# Shaping a helical minibinder against a MerR-type domain

The starting design was a 66-residue minibinder of three helices, modelled with its second helix lying across an HTH MerR-type domain-containing protein from Verrucomicrobiaceae. All structures and binding outcomes here were computed, not measured.

Target sequence: MNSELPLYEPDTEATYQLDIVARLTGISSQTILRYQEQGLIRGTDLDDEAVHTLRRIEHLRQTCEANISGLKLILDLMNQVERLKSELRSQH

Starting design: MSLEEEIIEDSRRAMELAEKRGASEEEKDRIYMAFFVMMKMVVEGKYDPEEQKRRYREFRRRFEEL

Co-folded model of the target and the binder:
């Protein structure tokens, strides 16, 4: 057990109720459902990755005013950066 | 204050602290998800209220050590 690291243990099959997600993120249930419908967050279930994306969306919304299309672009670019960073660490 | 409200408030303070110290996105993700796990425990009613409080307080104690 690593006592210096996060208390969170991933559960790759975990999904979260819409109400829980809305209450912790501060994003309304209606808005979260709209984000899913418009493809701003991946998948149809609210899993760990969806929660991570919602946290990033909320941060971006607080720091810049972006519509849905803008958020999609920024999130896509952030994902590309993370993917490239991962590839660089594994090869270089 | 209810346990649910306490978890929400604590989560927001923890994220504010993480931002101030320049925590990585990965670290912030891990911290955030830890509070989601605690909230899920409470909302689903997995344990009785006293056991929920005990588990959450132990989580909070360990979190503050980090």
């Amino acid at each position: 057990m690593n006592s210096e690291l996060p208390l969170y243990e991933p559960d790759t099959e975990a999904t979260y109720q819409l109400d829980i997600v809305a209450r912790l993120t501060g994003i309304s249930s209606q808005t979260i459902l709209r984000y899913q419908e418009q493809g701003l967050i991946r998948g149809t279930d609210l899993d760990d990755e969806a929660v991570h994306t919602l946290r990033r969306i909320e941060h971006l919304r607080q720091t810049c005013e972006a519509n849905i299309s803008g958020l999609k672009l920024i999130l896509d670019l952030m994902n590309q950066v993370e993917r490239l960073k991962s590839e660089l660490r594994s090869q270089h | 204050m209810s346990l649910e409200e306490e978890i929400i408030e604590d989560s927001r303070r923890a994220m504010e602290l993480a931002e101030k110290r320049g925590a990585s996105e990965e670290e912030k993700d891990r911290i955030y998800m830890a509070f989601f796990v605690m909230m899920k425990m409470v909302v689903e009613g997995k344990y009785d209220p006293e056991e929920q409080k005990r588990r959450y307080r132990e989580f909070r104690r360990r979190f503050e050590e980090l």

On binder helix 2, Tyr32, Met33, Phe36, Met39, Lys40 and Val43 covered a hydrophobic patch formed by target Tyr16, Ile20, Val21, Leu24 and Val51. At its basic edge, binder Glu25 paired with target Arg55, and binder Asp29 with target Arg55 and Arg56. Helix 1 met target Arg23 through Glu4 and Ile8, while Phe59 of helix 3 rested on Leu7 in the target's N-terminal loop.

## The rim and the charged contacts

The first mutant, E44T, changed a helix 2 glutamate that had no steady target contact. It was expected to hurt binding. The complex could not be modelled reliably, so contacts offered no explanation, although threonine generally suits helices less well than glutamate.

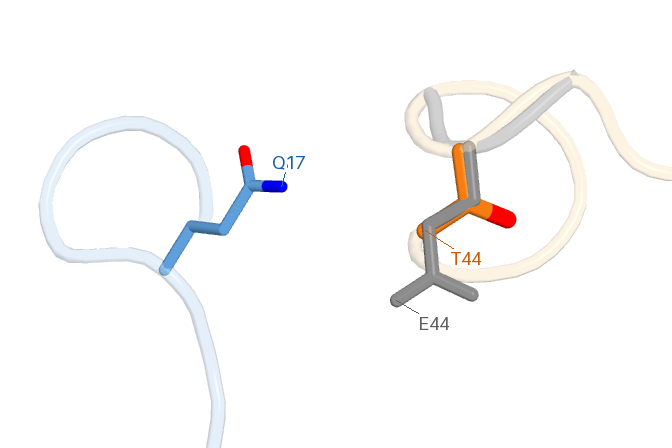
E44T overlaid on the earlier pose near target Gln17, with the old side chain gray, the new one orange and target residues blue. Throughout, dashed lines are the polar contacts of just the one model drawn; the discussion ignores those that don't recur across predictions.

In I8V+E19K+D29S+V37T, binder Ile8 had touched target Arg23, and Asp29 had engaged target His52, Arg55 and Arg56. Glu19 had grazed target His59, and Val37 had no steady partner. The set was expected to hurt greatly, and gave no dependable pose. Removing two acids near a basic surface was a plausible cause, but no mutation was isolated.

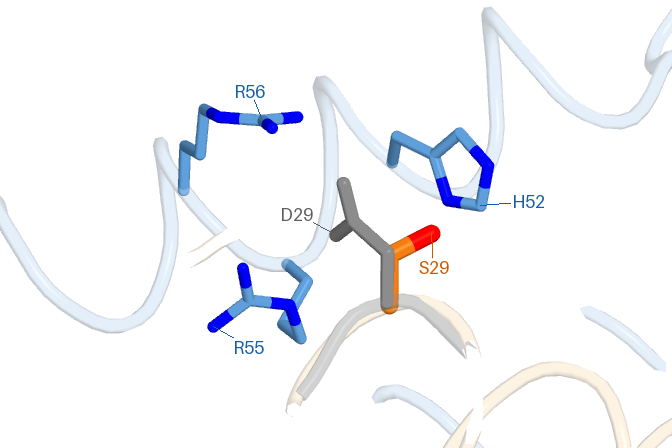
D29S overlaid on the earlier pose, with target His52, Arg55 and Arg56.

E19L+K28D+R62L altered binder Glu19 beside target His59, Lys28 near the like charge of target Arg55, and the unengaged Arg62. The prediction was that it would hurt badly. With no trustworthy placement to inspect, any benefit from relieving the charge repulsion remained hidden.

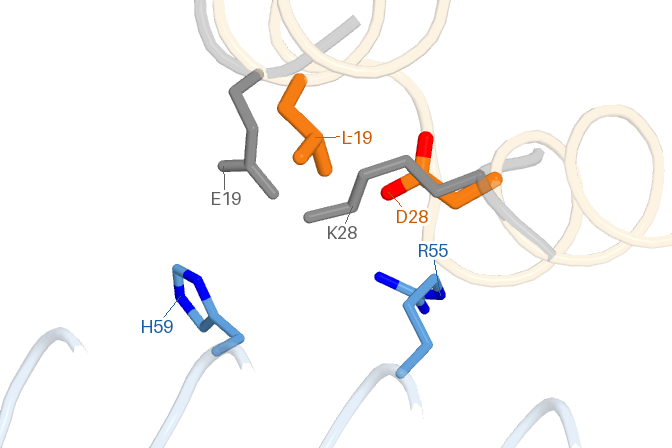
E19L and K28D overlaid on the earlier pose, with target Arg55 and His59.

E19P+R30G+F59Q+L66E replaced the same Glu19, the Phe59 that lay on target Leu7, and two binder residues without steady contacts. A large loss of binding was expected, and the pose was uncertain. Proline and glycine may have weakened the helices, while glutamine removed a hydrophobic ring.

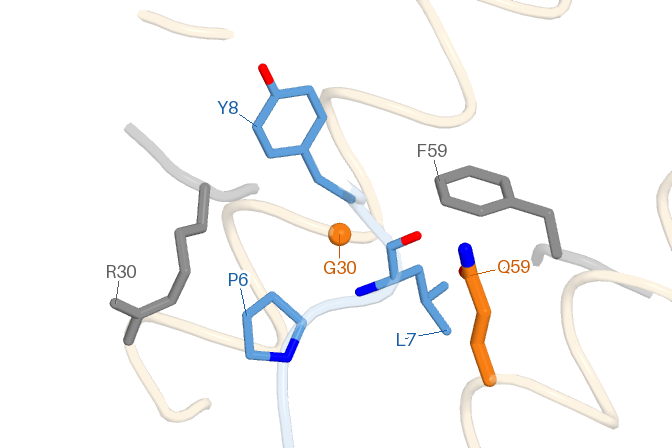
F59Q and R30G overlaid on the earlier pose, with target Pro6, Leu7 and Tyr8.

E4D+R12H+E44A+L66F shortened the glutamate paired with target Arg23 and replaced Arg12, which had brushed target Arg23 and Gly26. Binder Glu44 and Leu66 had no steady partners. This mutant was expected to hurt severely. No reliable complex emerged, leaving aspartate's shorter reach only one possible explanation.

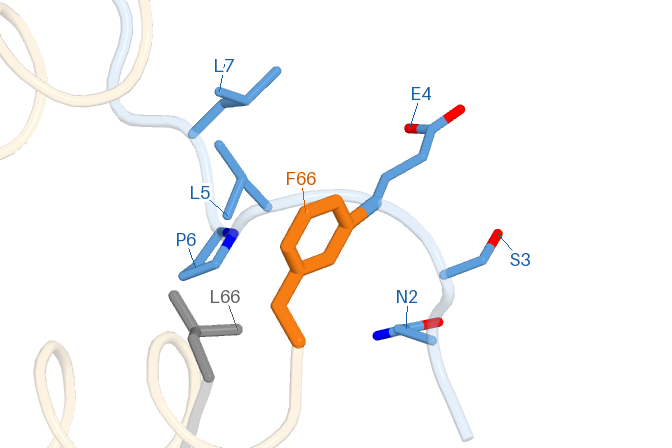
L66F beside the target loop from Asn2 to Leu7.

M15Q put an amide in helix 1, where methionine had lightly touched target Arg55. It was expected to hurt. Gln15 formed a hydrogen bond to that arginine, but binder Asp29 lost its salt bridge to target Arg56, apparently a poor exchange. The starting design remained the best so far.

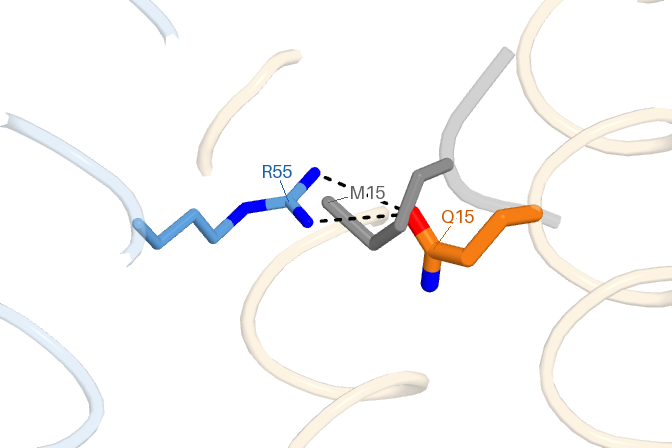
M15Q beside target Arg55.

## The face toward the target's N-terminal loop

A34G removed a helix 2 methyl group that had grazed target Leu7. The mutation was expected to help and was carried forward. Gly34 made only a glancing contact with target Tyr8, too little to explain the gain. Glycine usually costs helix stability, but here it may have given the loop room to settle.

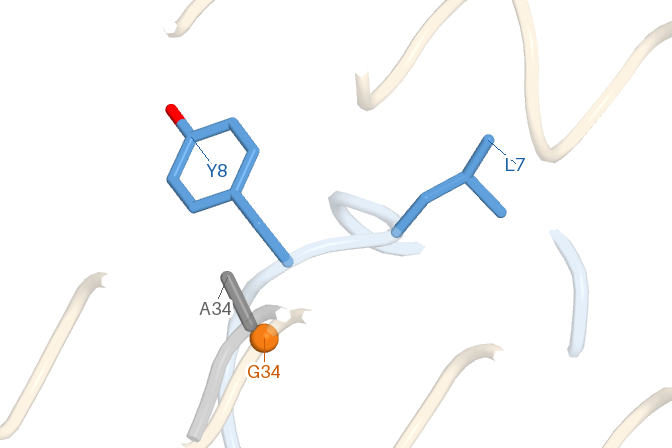
A34G with target Leu7 and Tyr8.

On this background, I8V+E58Y+R62L changed binder Ile8 against target Arg23, Glu58 against target Leu7, and the still unengaged Arg62. The combination was expected to hurt. Val8 kept its contact, and both Tyr58 and Leu62 lay against target Leu5. That packing may not have repaid the loss of two charged residues from helix 3.

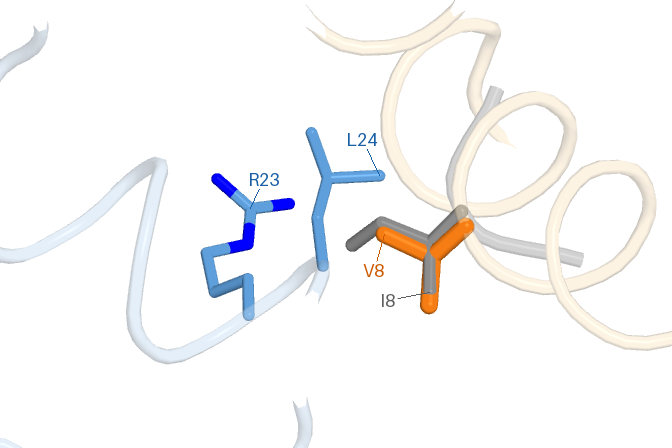
I8V with target Arg23 and Leu24.

V37A+M38F+V43S lay wholly in helix 2, where Val37 had skimmed target Glu9 and Tyr16, Met38 had rested on target Leu7, and Val43 on target Ile20. It was expected to hurt substantially. Ala37 reached target Tyr8 and Ser43 still met Ile20, but Phe38 found no steady partner. Binder Met39 also left Ile20, and binder Arg12 lost a hydrogen bond to the target Arg23 backbone. Poorer hydrophobic coverage probably contributed.

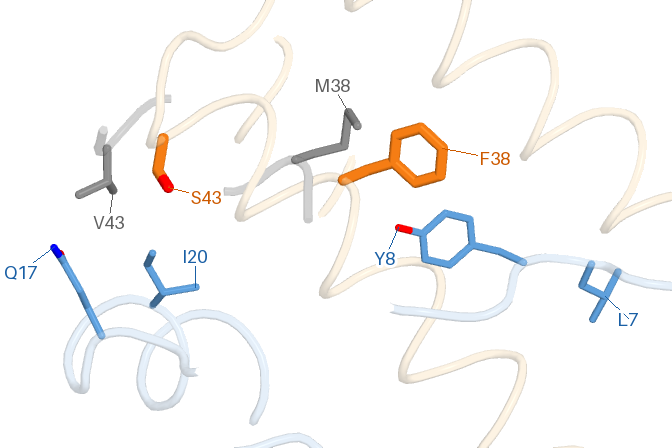
V43S and M38F with target Leu7, Tyr8, Gln17 and Ile20.

I8V+M41E+F63V again trimmed the residue on target Arg23, and replaced binder Met41 and Phe63, neither in steady contact. Expected to help, this mutant became the best design so far. Val8 stayed on Arg23, Glu41 remained free, and Val63 brushed target Leu7. Elsewhere, binder Met33 and Val37 gained packing against target Tyr8, as did Phe59 against target Leu7. The benefit thus seemed indirect, and no single mutation could be credited.

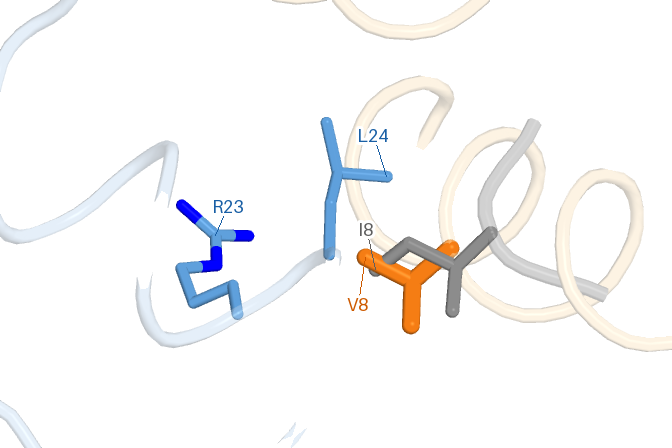
I8V beside target Arg23 and Leu24.

## The central helix and its neighbors

Y32Q replaced a helix 2 ring that had lain across target Val51 and Arg55. The change was expected to hurt. Gln32 only skimmed target Leu24, Thr25 and Arg55. Although binder Phe36 picked up target Ile20 and Thr25, Glu4 lost its packing against target Arg23, and Asp29 its salt bridge to target Arg56. In this background, the ring may have steadied the interface.

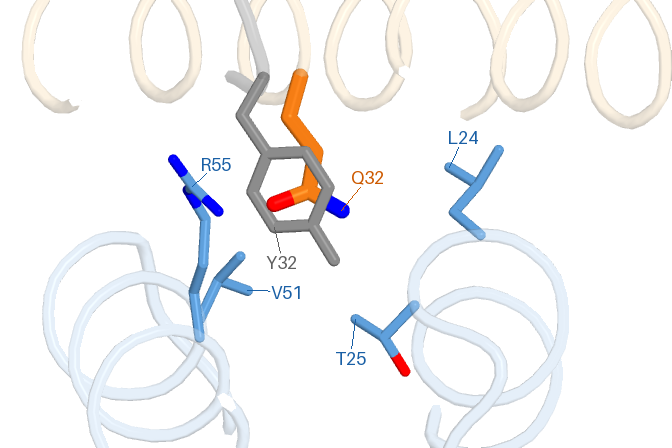
Y32Q with target Leu24, Thr25, Val51 and Arg55.

D29Y exchanged the aspartate that touched target His52 and bridged target Arg55 and Arg56. This single mutation was expected to hurt greatly. Tyr29 still met His52, but both salt bridges vanished and binder Met33 lost contact with that histidine. The site apparently needed a negative charge, consistent with the earlier mutant containing D29S.

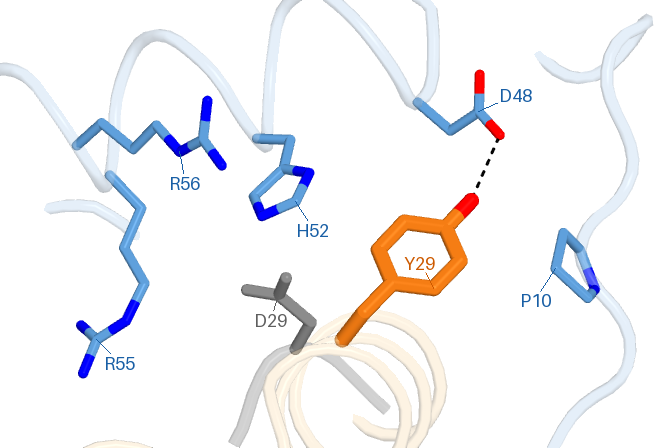
D29Y with target Asp48, His52, Arg55 and Arg56.

E4D+I31F+M39I+Y47H altered the binder's salt bridge to target Arg23 and the methionine covering target Ile20 and Leu24. Ile31 and Tyr47 had only grazed target Leu7 and Glu9, respectively. Binding was expected to suffer heavily, and no convincing pose was found. Reduced reach at positions 4 and 39 could have contributed.

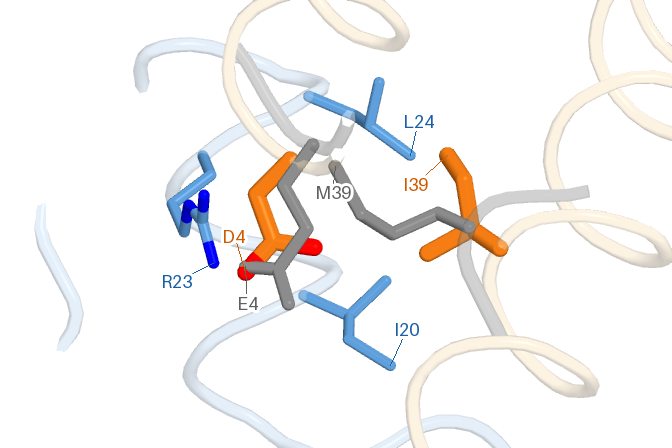
M39I and E4D overlaid on the earlier pose, with target Ile20, Arg23 and Leu24.

## The flanking helices and the borders of the patch

R62K changed a helix 3 arginine that by now donated a hydrogen bond to the backbone of target Pro6. It was expected to make little difference and was not kept. Lys62 leaned on target Leu7 instead, perhaps trading one modest contact for another.

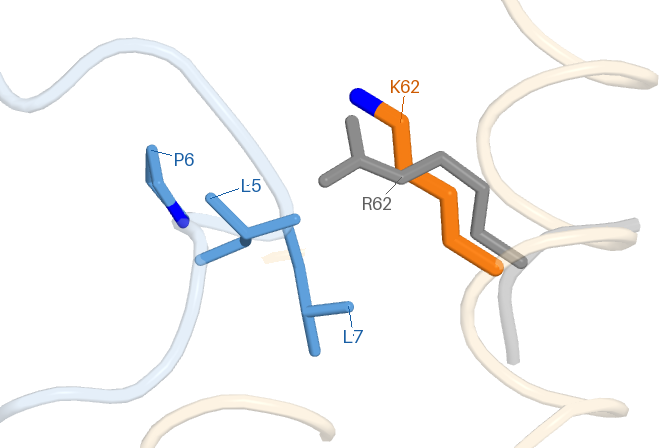
R62K with target Leu5, Pro6 and Leu7.

In E5D+F35Y+R55N, binder Glu5 and Phe35 had lightly touched target Arg23 and Leu24, respectively, and the binder's own Arg55 had paired with target Glu9. The trio was expected to hurt. Asp5 gained a salt bridge to Arg23 and Tyr35 remained marginal, but Asn55 had no partner and binder Asp29 lost target Arg56. The lost charge pairs probably outweighed the new one.

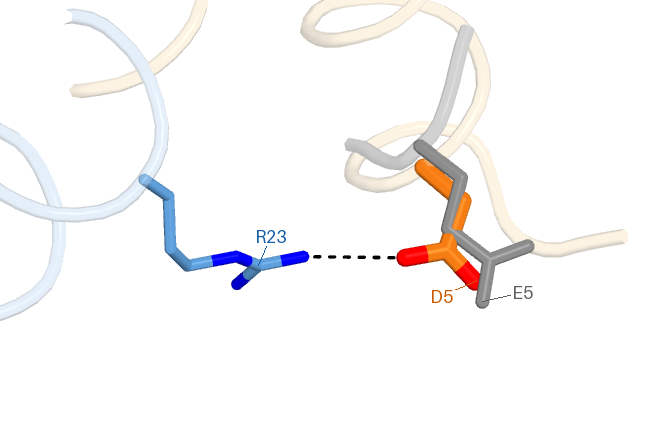
E5D beside target Arg23.

E5M+E25D+V37I+K40R changed binder Glu5 near target Arg23, Glu25 paired with target Arg55, and Val37 on target Tyr8. Lys40 had lain against target Tyr16 and hydrogen-bonded to the backbone of target Thr15. Together they were expected to hurt badly. Asp25 bridged target Arg55 and Arg56, and Ile37 and Arg40 kept their packing, but the backbone bond disappeared and Met5 was unengaged. Binder Glu4 and Leu66 also lost packing against target Arg23 and Leu7. Even conservative substitutions may have disturbed the fit.

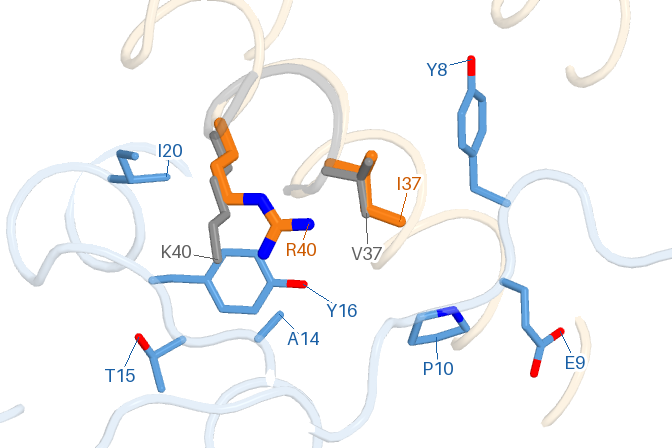
K40R and V37I with target residues including Tyr8, Thr15 and Tyr16.

S11K+E27L+Y32Q+M38H replaced binder Ser11, which had grazed target Leu24, and Tyr32, which covered target Val51 and Arg55. Glu27 and Met38 had no steady contacts at this stage. The mutant was expected to help and was kept. Lys11 lay along target Leu24 and hydrogen-bonded to its backbone, Gln32 met target Val51, His38 brushed target Tyr8, and Leu27 stayed free. Binder Phe36 also gained contact with target Ile20. Since Y32Q alone had been unfavorable, its companions presumably compensated. Lys11, with its long nonpolar stem and terminal amine, was a plausible contributor but was never tested alone.

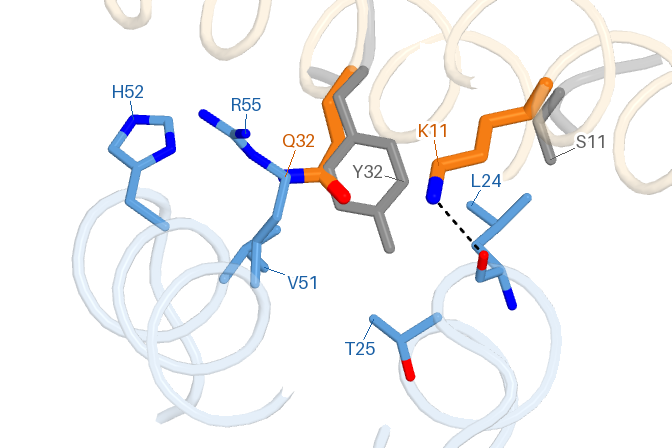
Y32Q and S11K with target Leu24, Thr25, Val51, His52 and Arg55.

## The whole interface

That mutant was the best design overall, carrying I8V+S11K+E27L+Y32Q+A34G+M38H+M41E+F63V. Its interface was modelled with confidence, and it was predicted to bind far better than the starting design.

Final design: MSLEEEIVEDKRRAMELAEKRGASEELKDRIQMGFFVHMKEVVEGKYDPEEQKRRYREFRRRVEEL

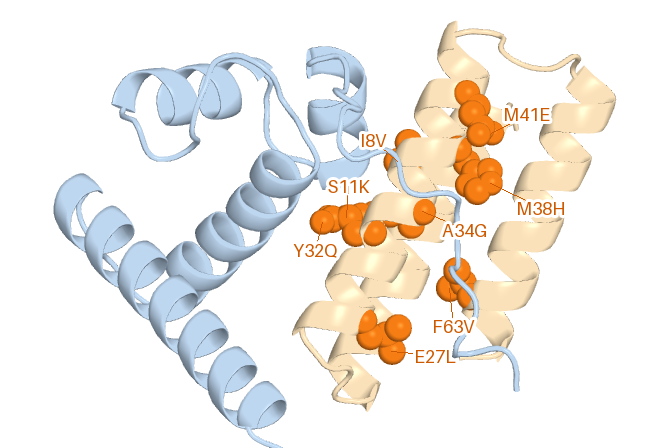
The final complex, with the target pale blue, the binder pale orange and side chains that differ from the start as orange spheres.

The predictions favored a hydrophobic stripe of binder Met33, Phe36, Met39 and Val43 over target Tyr16, Ile20, Val21, Leu24 and Val51, bordered by acids. The clearest requirement was Asp29, facing target His52, Arg55 and Arg56, accompanied by Glu25 at target Arg55 and Glu4 at target Arg23. Binder lysines at 11 and 40 combined packing with backbone hydrogen bonds. The target's N-terminal loop was best met by glycine at binder position 34, nonpolar side chains at 37, 59 and 66, and a long basic residue at 62.

The predictions disfavored removing the charge of Asp29 or disturbing its pairing with target Arg56, even in return for a new contact. They also went against combinations that shortened Glu4, thinned the hydrophobic stripe or put proline in a helix, although those mutations were never assessed singly.